# Mutating a nanobody against a HEAT repeat protein

The target was a HEAT repeat protein from Streptomycetaceae.

Target sequence: MGRLVTMADDPDPRVRARAAELVGKFAHTHPGAATALRTCHAQDPSPAVRKKAGWYAPGGSIHERTRPRPPR

Starting nanobody, numbered sequentially along the chain: QVQLQESGGGLVQPGGSLRLSCAASGFTFGISLMSWVRQAPGEGREWVSSIIVGEGITWYADSVKGRFTIARDNVKNTLYLLMDSLKSDDTAVYYCAKYDKYDDGNITVYWGQGTQVTVSS

The predicted pose of the binder on its target:
Amino acid sequence: MGRLVTMADDPDPRVRARAAELVGKFAHTHPGAATALRTCHAQDPSPAVRKKAGWYAPGGSIHERTRPRPPR
Amino acid sequence: QVQLQESGGGLVQPGGSLRLSCAASGFTFGISLMSWVRQAPGEGREWVSSIIVGEGITWYADSVKGRFTIARDNVKNTLYLLMDSLKSDDTAVYYCAKYDKYDDGNITVYWGQGTQVTVSS
């Protein structure tokens, strides 16, 4: 099995922030990813983790910059 | 071609445990987001848990957190769902799913055939 990290549970905020970034790459396609990022943005004890999760959550700067465009 | 084959479902009493497996092929397992999604009779599909396979990052729906564990074996290209403390509400067909990453402009979900889990006294 490889090493497993549950999002938001690791004691190291650098690990939690990396998890948010990687999950954020799926936030447009996976509603569970979007929900996890919103929760992390609202509740993580680290300001750095809250900020990074906020960028990737719906409404965040990275989320909006990467929004899929419908075919014309 | 992406192939997902679930197994390990069955009939179990409330409070019991099961391990579901999903054998995966036809894509790079280690860079994938994979999920378990379940569907009870007459209901829509409900997301259960996800993993970013190579990084080992996991997360869960509130209804299963603390009871279910998603895991994987990168040598066998196999995804697992370890289910403990099963309740009647967990009765459903459980599907393995693979999600494409958005950054290439494609939004595609690949599904297995499903495996039935029945929790009944």

All structures and binding effects here were computed, not measured.

## CDR2 and the target's N-terminal region

The first design, W59N, replaced a tryptophan that lay against target V23 and A33. The predicted effect on binding was negative, and the starting sequence remained the working design. No reliable pose emerged, but a small polar asparagine probably could not cover that hydrophobic patch.

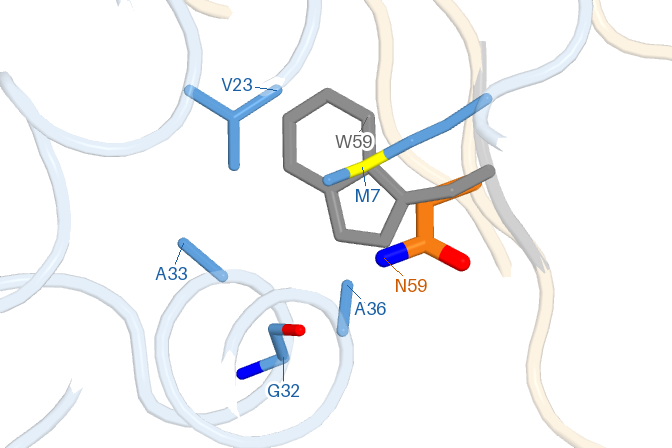
W59N laid onto the earlier pose, with the old side chain gray, the new one orange, and target M7, V23, G32, A33 and A36 blue. These views use one predicted model apiece and draw its polar contacts as dashes; the text follows the consensus of the predictions, so the two can differ.

T58I changed a threonine that paired backbones with target V5 and M7 and made further hydrogen bonds to V5 and T6. The variant was predicted to engage the target more strongly and became the working design. Isoleucine preserved the backbone pairing and leaned on target L4 and T6, while binder Y99 picked up target T29. Nonpolar contact apparently repaid the lost hydrogen bonds.

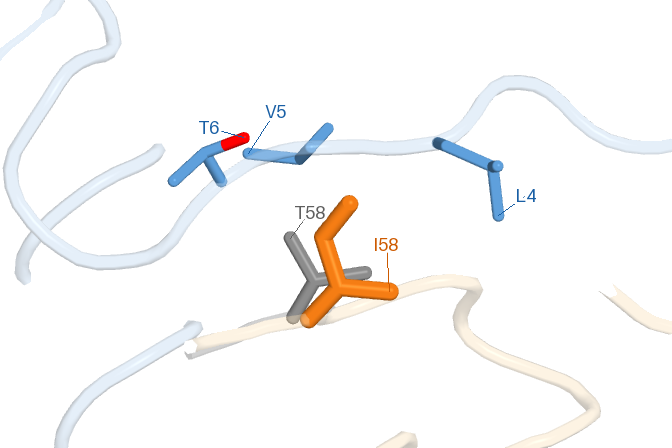
T58I beside target L4, V5 and T6.

G56F put a ring on a glycine whose only contact was a backbone hydrogen bond with target V5. The binder kept about the same predicted affinity, so the mutation was not adopted. Phenylalanine retained that bond and reached target G2 and L4, and binder I31 met target F26. Contacts with a potentially mobile chain end may have been worth little.

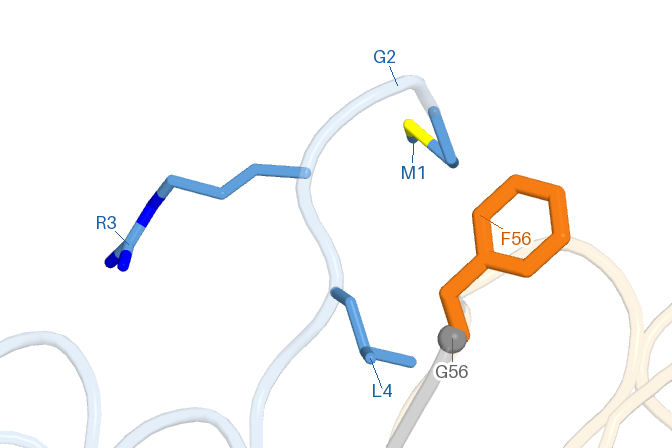
G56F beside target M1 through L4.

## CDR3 and the target's loops

I107L swapped isomers at a CDR3 position touching target T29 and P68. The computed binding call was essentially unchanged, and I107 stayed. Leucine touched the same pair, suggesting that the exact branching mattered little.

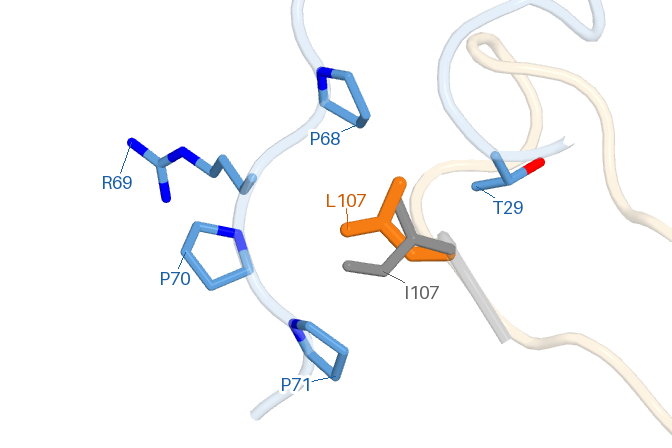
I107L near target T29 and P68 through P71.

Y99S removed a ring that rested on target T29 and H30. Its modelled effect on binding was negative, so tyrosine was retained. Serine only grazed target F26, T29 and H30, and was probably too short to replace the ring's packing.

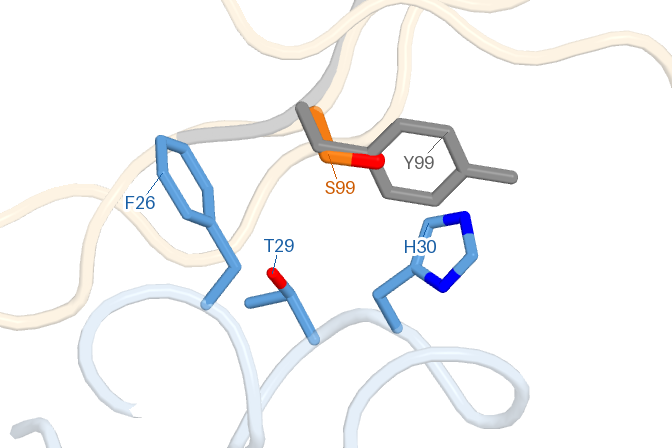
Y99S facing target F26, T29 and H30.

## The rim of the interface

G56A added a methyl to the CDR2 glycine that bonded to the backbone of target V5. This variant was expected to engage about as strongly as the working design and was set aside. Alanine held the bond and touched target L4. As with phenylalanine, extra contact here seemed to count for little.

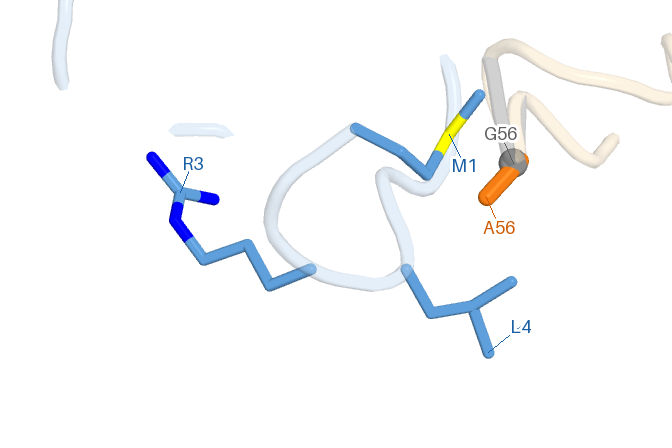
G56A near target M1, R3 and L4.

D104S removed a charge from a CDR3 residue with no persistent target contact. The binder gained predicted affinity, and the mutation joined T58I in the working design. Serine had no lasting partner either, so the contacts did not explain the gain.

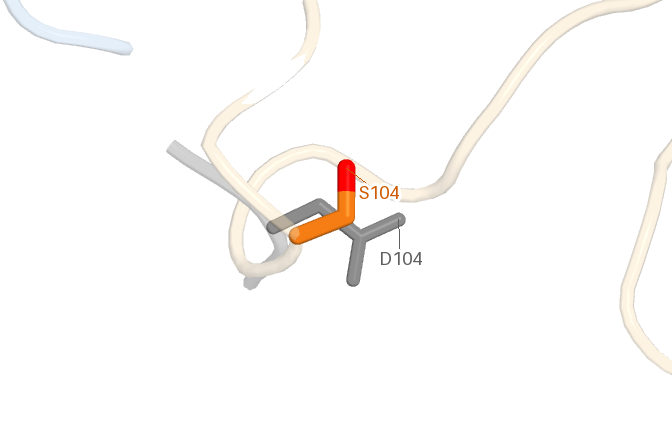
D104S, with no target residue near enough to draw.

## The surface around target L22, K25 and F26

L33I/I57W/I107S altered all three CDRs. Binder L33 had touched target F26 and H30, I57 had touched target A19 and L22, and I107 had touched target T29, P68 and P71. Predicted binding came out far weaker, and the set was dropped. The complex could not be modelled with confidence. Tryptophan may have crowded the target helix, but the other mutations could also have cost packing.

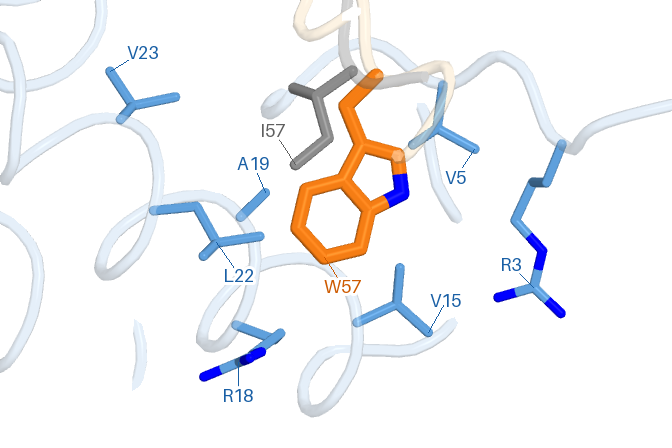
I57W among target V5, R18, A19, L22 and V23.

S32H/G56F/K101P changed a CDR1 serine that brushed target F26, the glycine paired with target V5, and a CDR3 lysine lying against target K25 and F26. The predicted effect was positive, and all three entered the working design.

Histidine still only brushed target F26, phenylalanine kept the backbone bond and covered target G2, R3 and L4, and proline retained the lysine's partners. Binder D103 gained a salt bridge with target K25. Proline may have stiffened CDR3 while removing a positive charge beside that lysine. G56F alone had been neutral earlier, but no single mutation could be credited here.

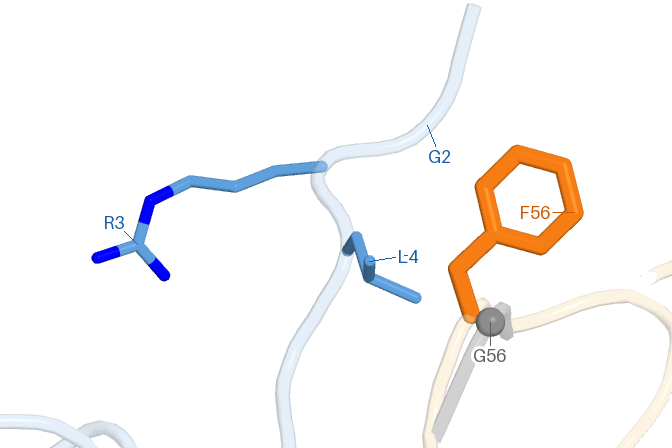
G56F alongside target G2, R3 and L4.

H32T/I57L/P101V replaced the histidine skimming target F26, the isoleucine on target A19 and L22, and the proline on target K25 and F26. The variant was predicted to engage far less strongly than the working design and was discarded.

Threonine remained peripheral, leucine added target V5 and M7, and valine held only target F26. Binder I31, Y99 and I107 found new contacts, but Y102 lost its backbone bond to target K25 and its packing on K25 and H28. A rearranged CDR3 was a plausible cause, although the mutations were not separated.

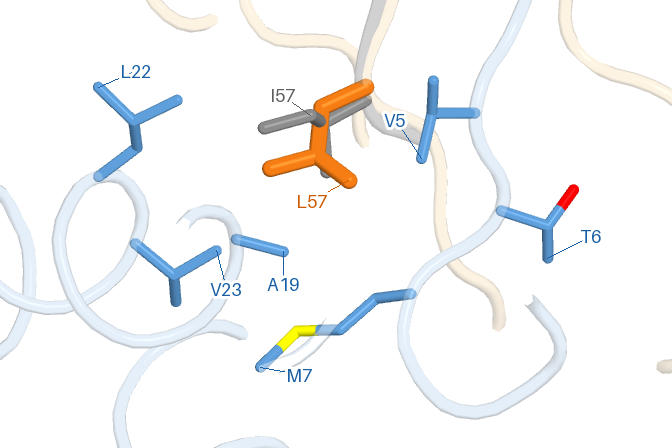
I57L among target V5, M7, A19 and L22.

V53P/F56G/P101Y changed a CDR2 valine without a regular target partner, the phenylalanine over target G2 through L4, and the proline against target K25 and F26. The binder lost much of its predicted affinity, so the working design stood.

Binder P53 made no lasting contact, G56 kept only the backbone bond, and Y101 still touched target K25 and F26. The pose moved, however, taking binder I52 off target F26 and W59 off target M7 and G32. Adding one proline and removing another may have reshaped both loops.

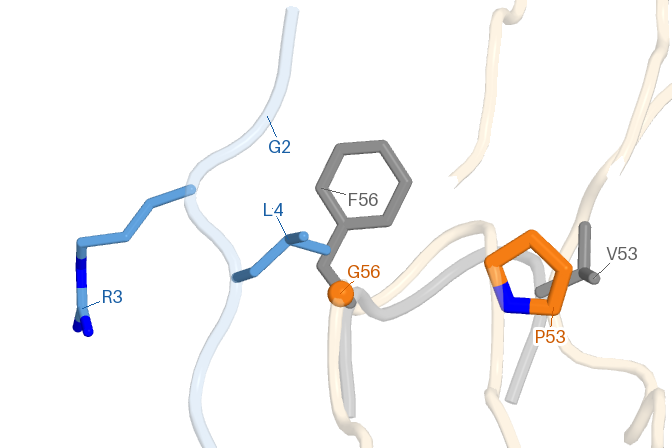
F56G and V53P with target G2, R3 and L4.

## Target H30 and the neighboring CDR3 contacts

L33F/S35N/D103R altered the leucine on target F26 and H30, a serine hydrogen-bonded to that histidine, and the aspartate paired with target K25. The computed call was much weaker binding, and none was kept. No dependable pose was found. Crowding around target H30 and repulsion between arginine and target K25 were both possible reasons.

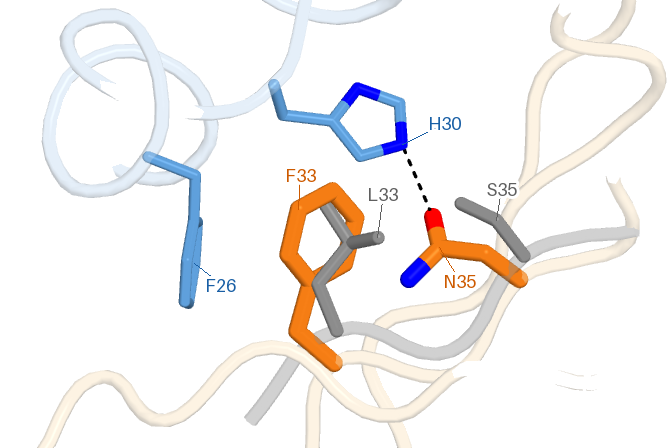
L33F and S35N beside target F26 and H30.

S50Y/P101E/Y102L replaced another serine bonded to target H30, the proline on target K25 and F26, and a tyrosine that paired backbones with target K25 while touching K25, H28 and T66. The predicted effect was strongly negative, and the set was rejected. Without a trustworthy pose the cause stayed uncertain. Tyrosine may not have fitted at position 50, or CDR3 may have lost its shape.

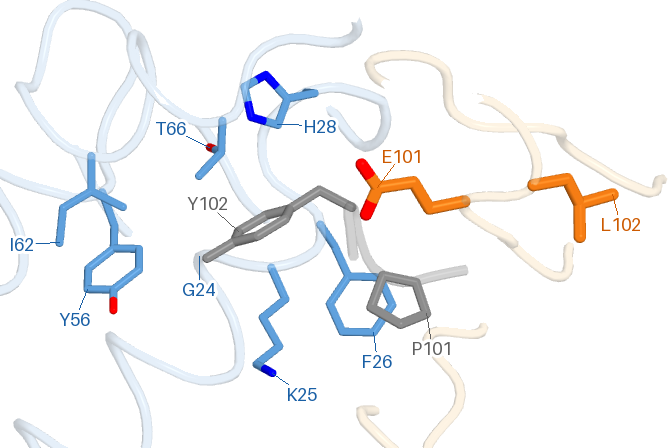
Y102L and P101E laid onto the earlier pose, near target K25, F26, H28 and T66.

D100G removed a CDR3 side chain at a position that only grazed target K25 and F26. The variant engaged less strongly in the prediction, so D100 stayed. Glycine had no stable contact. Binder Y99 and I107 reached target F26, but P101 left target K25 and F26, and Y102 lost its backbone bond. Aspartate probably supported a loop shape that flexible glycine did not.

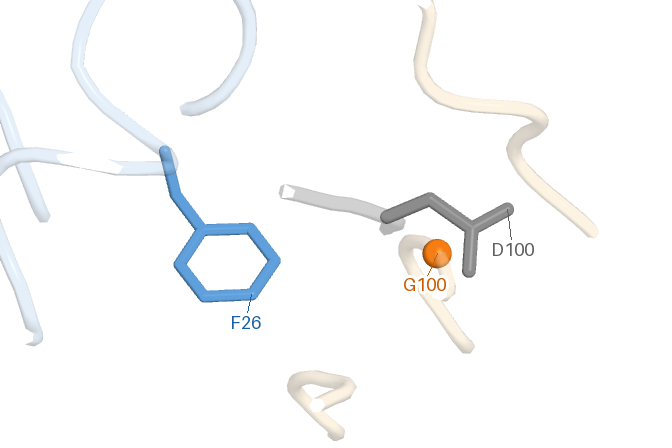
D100G near target F26.

Y102F took the hydroxyl off the ring lying against target K25, H28 and T66. The binder kept roughly its predicted affinity, and tyrosine was left in place. Phenylalanine preserved those contacts and the backbone bond while adding target G24 and Y56, so the hydroxyl appeared dispensable.

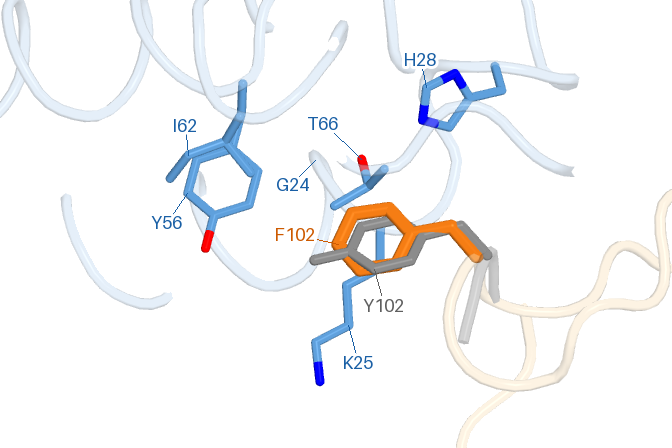
Y102F among target G24, K25, H28, Y56 and T66.

L33F, on its own, enlarged the CDR1 leucine against target F26 and H30. Computed binding was greatly weakened relative to the working design, and leucine stayed. No convincing pose formed, probably because the ring was too bulky. This mutation alone could have accounted for the loss with L33F/S35N/D103R, though that did not clear the other two.

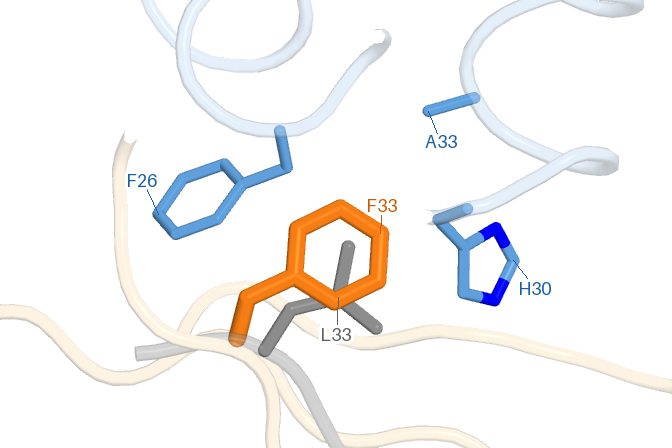
L33F beside target F26, H30 and A33.

## The whole interface

The best design carried S32H/G56F/T58I/K101P/D104S. It was predicted to bind far better than the start, with moderate confidence in its modelled interface.

Final sequence: QVQLQESGGGLVQPGGSLRLSCAASGFTFGIHLMSWVRQAPGEGREWVSSIIVGEFIIWYADSVKGRFTIARDNVKNTLYLLMDSLKSDDTAVYYCAKYDPYDSGNITVYWGQGTQVTVSS

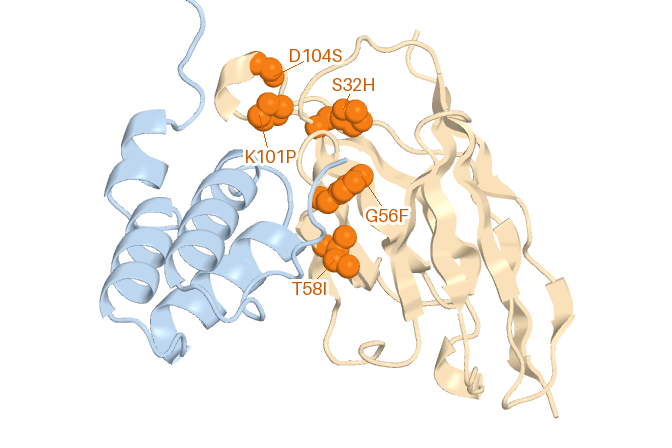
The final complex, with the target pale blue, the binder pale orange and the mutated side chains as orange spheres.

The predictions favored a CDR2 that paired its backbone with target V5 and M7, with isoleucine at 58 and tryptophan at 59. Binder I52 and I57 supplied further hydrophobic contact around target L22, while position 56 tolerated small or large side chains. Around target H30, they favored leucine at 33 and tyrosine at 99, alongside small hydrogen-bonding serines at 35 and 50.

In CDR3, the favored combination was D100, P101, an aromatic ring at 102, D103 opposite target K25, and serine at 104, with either isoleucine or leucine at 107. The predictions argued against small polar residues at 59 or 99, phenylalanine at 33 and glycine at 100. Bulk at 50 or 57, a positive charge at 103 and loss of P101 also looked risky, but were tested only in combinations.